# Fitting a minibinder to a DUF924 protein

The binder covers one face of a helix and a neighbouring helix-and-loop segment on its target, a DUF924 domain-containing protein from Rhodospirillales. This surface mixes nonpolar side chains with acidic and basic ones.

Target sequence: MQSDIDTVLTFWFGRPDDPDWGSMREDWFTKSDRFDQACRDTCLSLHERAAAGEFEHWADTPDGAVALVILLDQLPRNMFRGTPRMYATDPKARALAELIDARGFKQHYSHVQSLFADLPFEHTENLPDQVRHVRFVEEHYHGPERDNCLVASHRHHEIIERFGRFPHRNDILGRETSAEEREFLKEPMSSF

Starting binder, 63 residues: MFNLKGFPKLYRKLKDNEEFKEFLRENGFDLDDDDEQDDFISYRRLIKLAYKFAEENGIEEYI

Every structure and outcome here is a computed view of the interface, not a laboratory finding. Each variant is made from the running best, initially the starting binder, and compared with it. Mutations are always in the binder, and residues with three-digit numbers are always in the target.

## Variant 1

Problem: Binder Met1 touches target Asp147, and Leu4 lies against Leu150, Val151 and His154. Tyr43 contacts Val151, Pro188 and Met189 and hydrogen-bonds to Arg155. Could M1F, L4I and Y43N boost binding?

Solution: No, predicted binding falls sharply, and the binder cannot be placed reliably. Asparagine is probably too small to bridge the target's helix and loop as tyrosine does, though the other mutations may contribute.

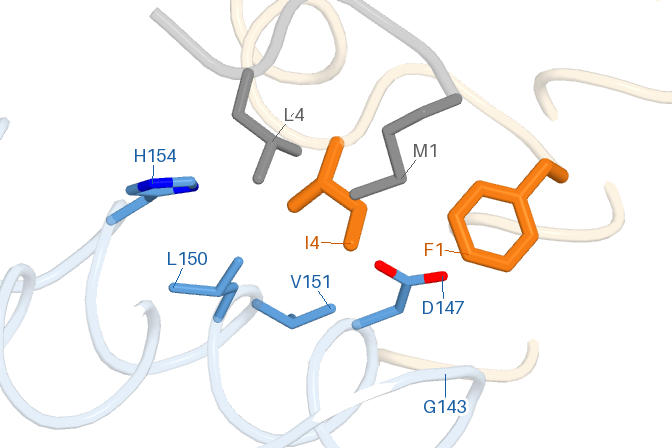
L4I and M1F near target Asp147, Leu150, Val151 and His154, with old side chains gray, new ones orange and target residues blue. The close-ups each come from a single predicted structure, whose polar contacts are dashed; the text goes by what most predictions agree on, which may be fewer bonds.

## Variant 2

Problem: Binder Leu4 and Tyr43 both touch target Val151, as does Phe40, which also reaches Ala152, Arg155, Met189 and Phe192. Is the binder worse after L4K, F40Y and Y43D?

Solution: Yes, it is predicted to bind far worse, with no dependable placement. Putting charges against a largely nonpolar patch is a plausible cause.

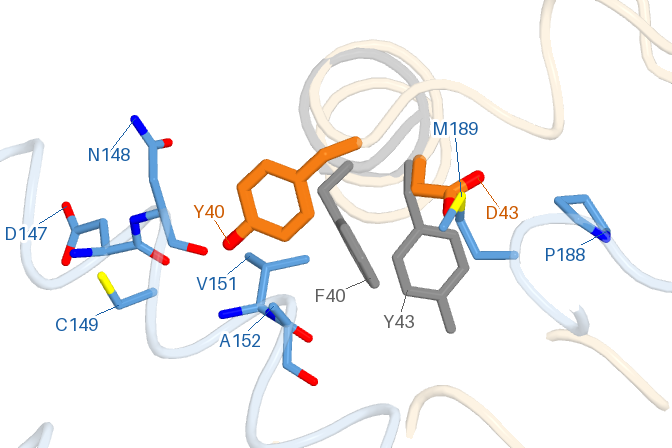
F40Y and Y43D, overlaid on the earlier pose, near target Val151, Ala152, Pro188 and Met189.

## Variant 3

Problem: Leu31, in a binder loop, only grazes target Pro188. Does L31R enhance binding?

Solution: No, it reduces predicted binding. Arg31 finds no lasting partner, while target Arg155 loses its contact with Phe40 and its hydrogen bond with Tyr43. The leucine may help position those binder residues indirectly.

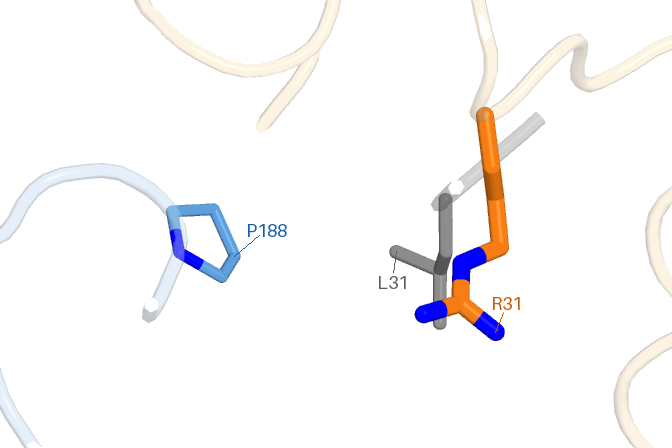
L31R beside target Pro188.

## Variant 4

Problem: Arg12, in the binder's first helix, forms salt bridges with target Glu158 and Glu187, while Leu4 and Phe40 rest against Val151 and its neighbours. Could L4I, R12H and F40E boost binding?

Solution: No, a large drop is predicted. Ile4 keeps leucine's partners and adds Asp147, but His12 forms neither salt bridge and Glu40 retains only Met189. Binder Lys15 loses its salt bridge to Glu183, and Tyr43 its hydrogen bond. Lost charge pairing and an acid on a nonpolar patch could both be costly.

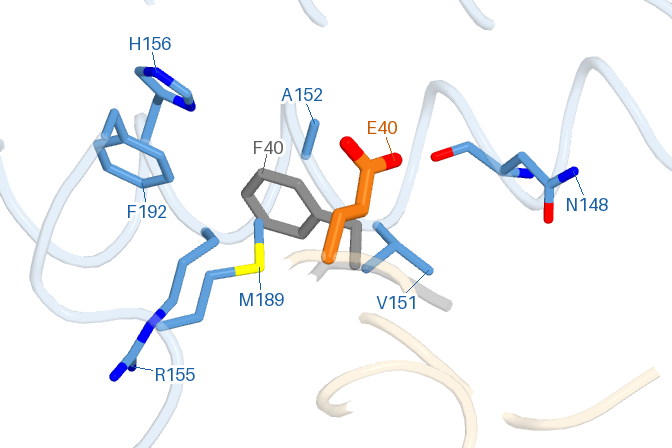
F40E with target Val151, Ala152, Arg155, Met189 and Phe192.

## Variant 5

Problem: Binder Pro8 rests on target Glu158, Asp39 brushes Met189, and Leu46 sits against Pro188. Is the binder worse after P8L, D39E and L46F?

Solution: Yes, computed binding is much weaker, and no clear arrangement emerges. All three side chains grow, so crowding is possible, but none can be singled out.

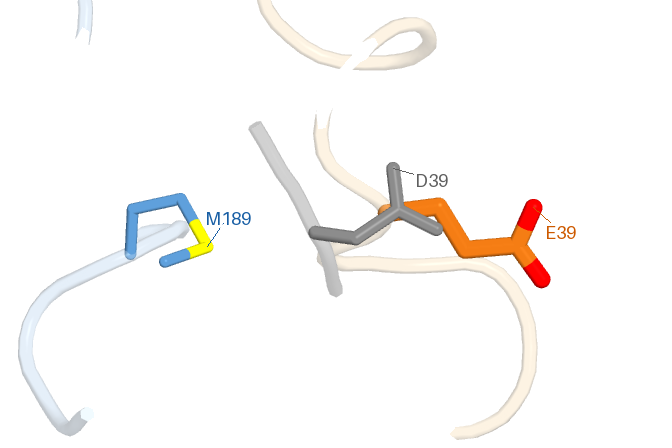
D39E, overlaid on the earlier pose, beside target Met189.

## Variant 6

Problem: Leu46, in the binder's third helix, meets the target's loop at Pro188. Does L46A alone enhance binding?

Solution: No, it greatly reduces predicted binding and leaves the binder's position uncertain. Alanine probably cannot reach the proline ring, and may also support the binder's own fold less well.

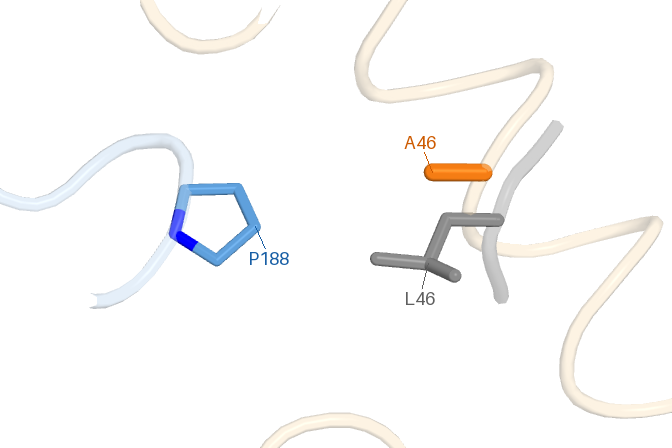
L46A beside target Pro188.

## Variant 7

Problem: Binder Gln37 and Ile41 have no consistent target partners, whereas Phe40 spreads across Val151, Ala152, Arg155, Met189 and Phe192. Could Q37R, F40P and I41P boost binding?

Solution: Yes, predicted binding improves, and all three mutations enter the running best. Both prolines meet target Asn148, Pro40 also touches Met189, and Arg37 skims target Glu26. Binder Lys5 loses contact with His154. Proline restricts the backbone and often suits a helix's first turn, so the pair may stiffen the start of the third helix, although no mutation's share is isolated.

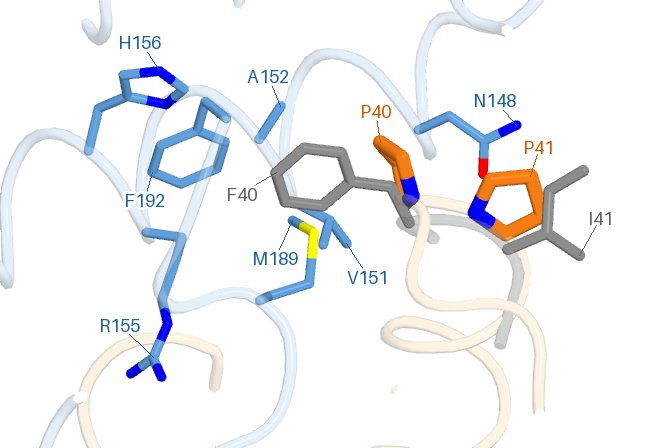
F40P and I41P with target Asn148, Val151, Ala152 and Met189.

## Variant 8

Problem: Binder Tyr43, Arg44 and Ile47 all touch target Val151. Arg44 also forms a salt bridge with Asp147 and a hydrogen bond with Asn148. Do Y43S, R44K and I47L make a worse binder than the running best?

Solution: Yes, it is predicted to be far worse, with no trustworthy binding geometry. Losing the tyrosine ring is a likely cause, though the two conservative mutations may also matter.

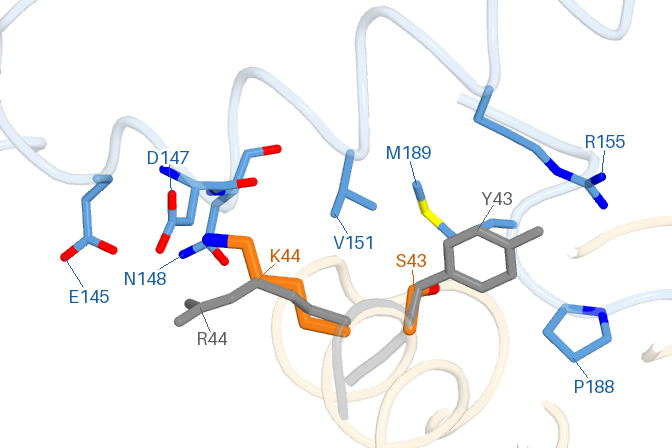
Y43S and R44K, overlaid on the earlier pose, near target Asp147, Asn148, Val151 and Arg155.

## Variant 9

Problem: Asp39, in the binder loop before the third helix, lightly touches target Met189. Does D39Y enhance binding?

Solution: No, predicted binding is about level, and the mutation is not kept. Tyr39 reaches target Phe29, and binder Asp38 gains hydrogen bonds to the backbone of Ser190 and Ser191. However, Asp38 leaves Pro188 and Arg12 nears the like-charged Arg155, so gains and losses may cancel.

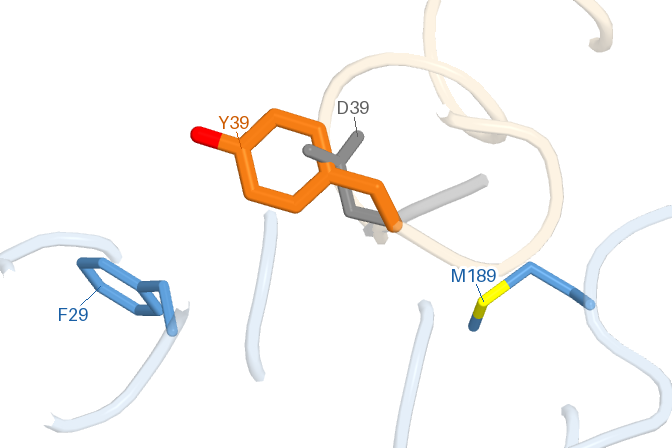
D39Y with target Phe29 and Met189.

## Variant 10

Problem: Binder Asp38 touches target Pro188 and hydrogen-bonds to the Met189 backbone. Pro40 meets Asn148 and Met189, and Arg44 pairs with Asp147. Could D38M, P40N and R44K boost binding?

Solution: No, modelled binding drops steeply. Asn40 gains a hydrogen bond to the Asn148 backbone, but Met38 loses the bond to Met189 and Lys44 lacks the salt bridge. Pro41 leaves Asn148, and Tyr43 no longer hydrogen-bonds to Arg155. These losses probably outweigh the gain.

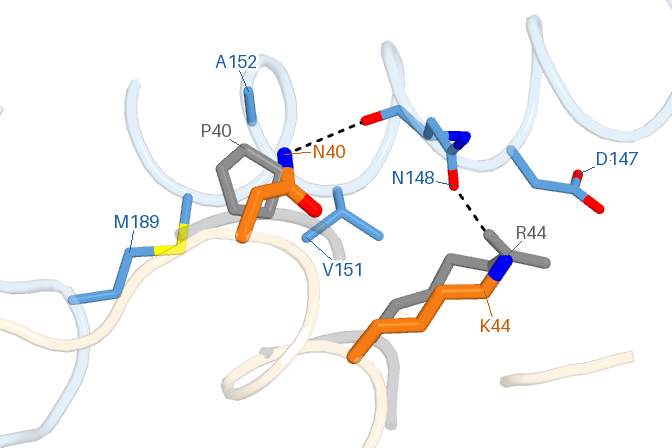
P40N and R44K with target Asp147, Asn148, Val151 and Met189.

## Variant 11

Problem: Binder Tyr43 sits among target Val151, Pro188 and Met189, hydrogen-bonded to Arg155. Is the binder worse after Y43W alone?

Solution: Yes, it is expected to bind far worse, and its placement becomes unreliable. An aromatic ring is apparently not enough, perhaps because tryptophan is bulkier and lacks tyrosine's hydroxyl.

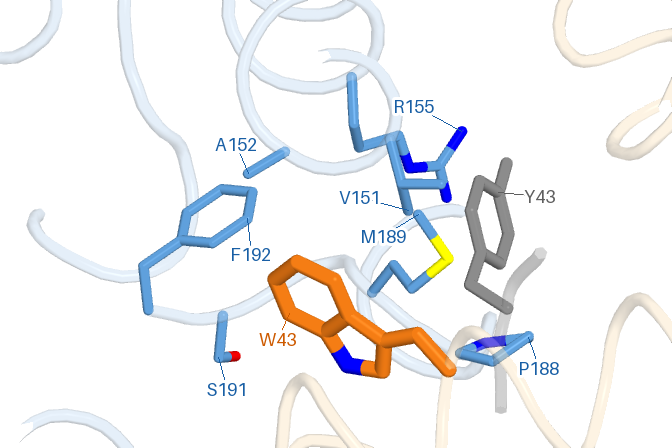
Y43W with target Val151, Arg155, Pro188 and Met189.

## Variant 12

Problem: Binder Pro40 touches target Asn148 and Met189, Tyr43 bonds to Arg155, and Arg44 pairs with Asp147. Does the P40V, Y43L and R44T variant enhance binding?

Solution: No, it reduces predicted binding. Val40 adds contact with Val151 and Ala152, but Leu43 loses Pro188 and the hydrogen bond. Thr44 still bonds to Asn148 without pairing with Asp147, and Arg12 loses its salt bridge to Glu158. Nonpolar contact seems an incomplete substitute for these polar links.

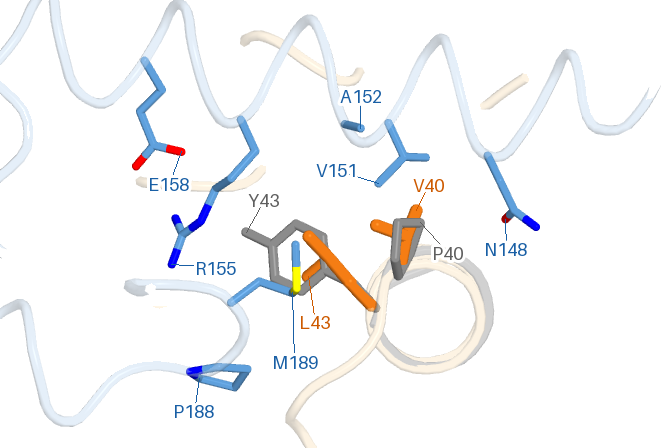
Y43L and P40V with target Asn148, Val151, Arg155 and Met189.

## Variant 13

Problem: Binder Pro40 and Pro41 lean on target Asn148, and Tyr43 lies against Arg155. Could P40M, P41R and Y43R boost binding?

Solution: No, predicted binding is far weaker, with no settled arrangement. Arg43 may be repelled by Arg155, and removing the prolines may loosen the start of the helix.

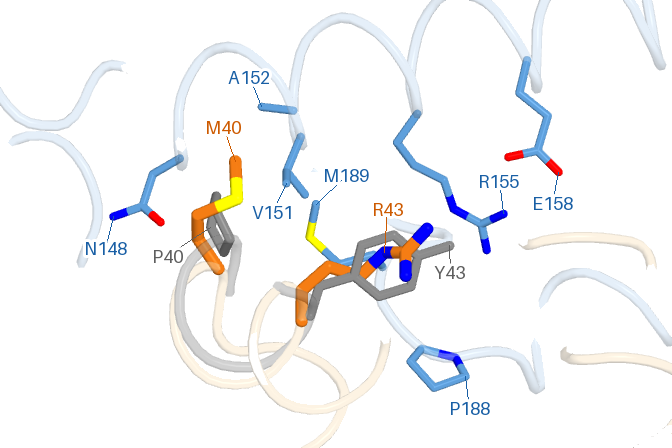
Y43R and P40M, overlaid on the earlier pose, near target Asn148, Arg155, Pro188 and Met189.

## Variant 14

Problem: Leu4, in the binder's first helix, contacts target Leu150, Val151 and His154. Is the binder worse after L4I alone?

Solution: No, it is predicted to bind better, and L4I joins the running best. Ile4 keeps Val151 and His154 but gives up Leu150, while binder Lys5 regains His154. Isoleucine's branching may seat the helix more comfortably. This suggests that variants 1 and 4 suffer from their other mutations.

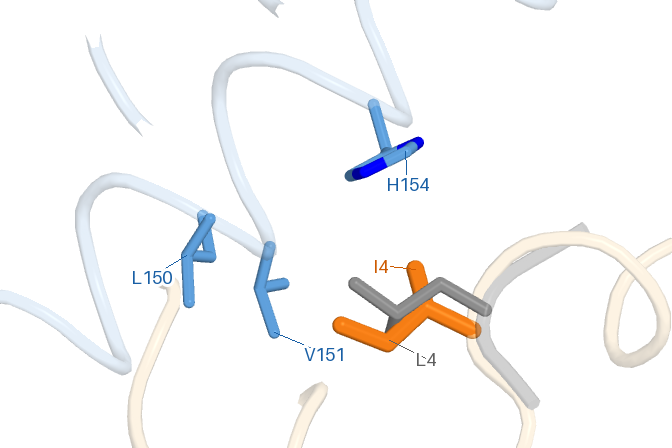
L4I with target Leu150, Val151 and His154.

## Variant 15

Problem: Binder Pro8 meets target Glu158, Pro41 meets Asn148, and Ile47 now just grazes Val151. Does the P8L, P41E and I47L variant enhance binding?

Solution: No, computed binding falls greatly, and no contacts can be assigned reliably. P8L and I47L each appear in an earlier large loss, but neither is tested alone, so the cause stays open.

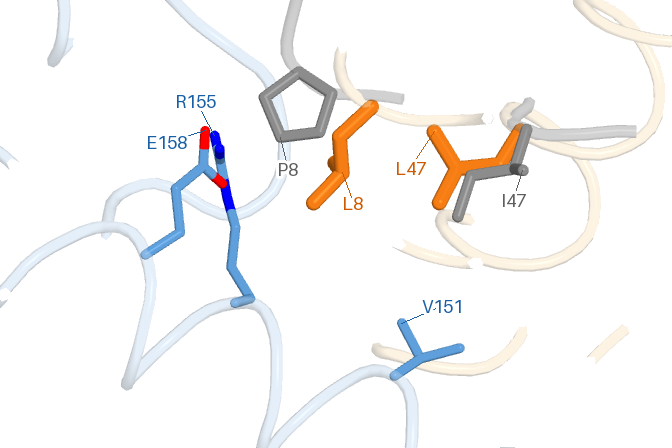
P8L and I47L with target Val151, Arg155 and Glu158.

## Variant 16

Problem: Phe2, in the binder's opening loop, has no persistent contact with the target. Could F2Y boost binding?

Solution: No, it is predicted to reduce binding. Tyr2 also lacks a steady partner. Elsewhere, binder Arg37 gains contact with Pro188 and hydrogen bonds to the backbone of Lys186 and Met189, while Asp38 leaves Pro188. These contacts do not explain the decline.

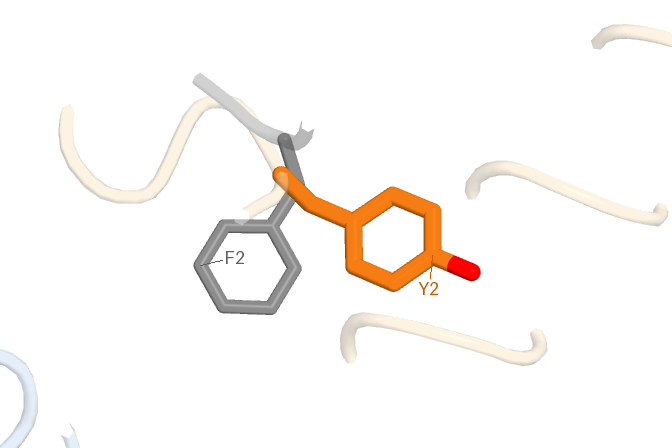
F2Y, with no target residue close enough to be drawn.

## Variant 17

Problem: Binder Asp38 bonds to the backbone of target Met189, Pro40 touches Asn148 and Met189, and Arg44 pairs with Asp147. Is the binder worse after D38L, P40S and R44K?

Solution: Yes, it is predicted to bind far worse. Leu38 keeps only Pro188, and Ser40 only Asn148. Lys44 holds Asn148 and Val151 but misses Asp147. As in variant 10, a hydrogen bond, a proline and a salt bridge vanish together, and any could be responsible.

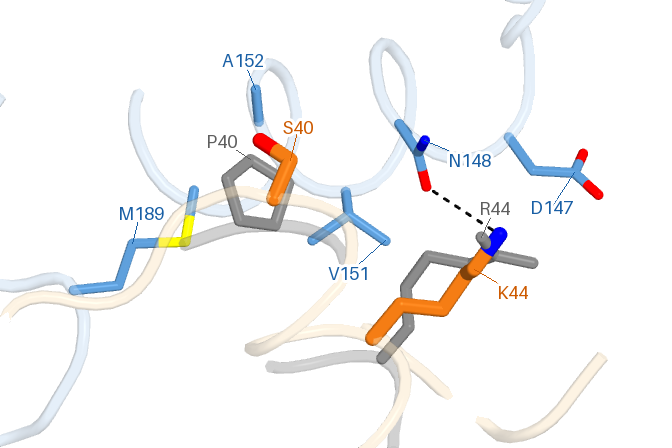
R44K and P40S with target Asp147, Asn148, Val151 and Met189.

## What does this target want from a binder?

The best design overall carries L4I, Q37R, F40P and I41P. It is predicted to bind better than the starting binder, with a confidently modelled interface.

Final sequence: MFNIKGFPKLYRKLKDNEEFKEFLRENGFDLDDDDERDDPPSYRRLIKLAYKFAEENGIEEYI

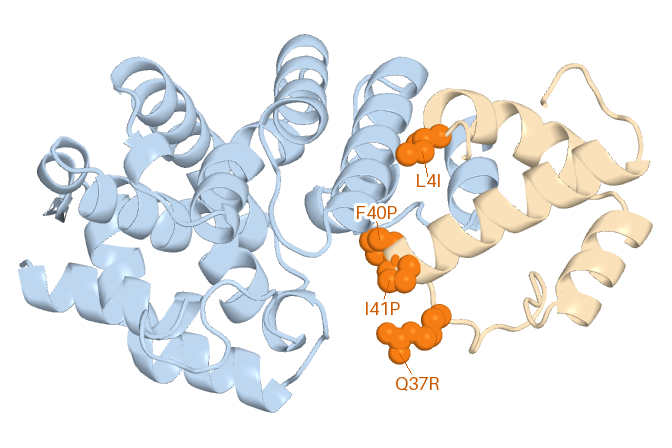
The final complex, with the target pale blue, the binder pale orange and side chains that differ from the start as orange spheres.

The predictions favor a third helix that spans the target's helix and loop. Tyrosine at position 43 joins Val151, Arg155, Pro188 and Met189, and leucine at 46 covers Pro188. Arginine at 44 pairs with Asp147, and nearby aspartate at 38 bonds to the Met189 backbone, though neither is varied alone. Prolines at 40 and 41 against Asn148 are favored as a set with Arg37.

In the first helix, the predictions favor isoleucine at 4 against Val151 and His154. The best design also keeps Lys5 on His154, Pro8 on Glu158, and the positive Arg12 and Lys15 opposite Glu158, Glu187 and Glu183.

The predictions argue against replacing Tyr43, since every variant that does so fares worse, and against shortening Leu46 to alanine or giving up the polar links at 38 and 44 together. They also disfavor F2Y and L31R, so even nonpolar residues with little target contact deserve care.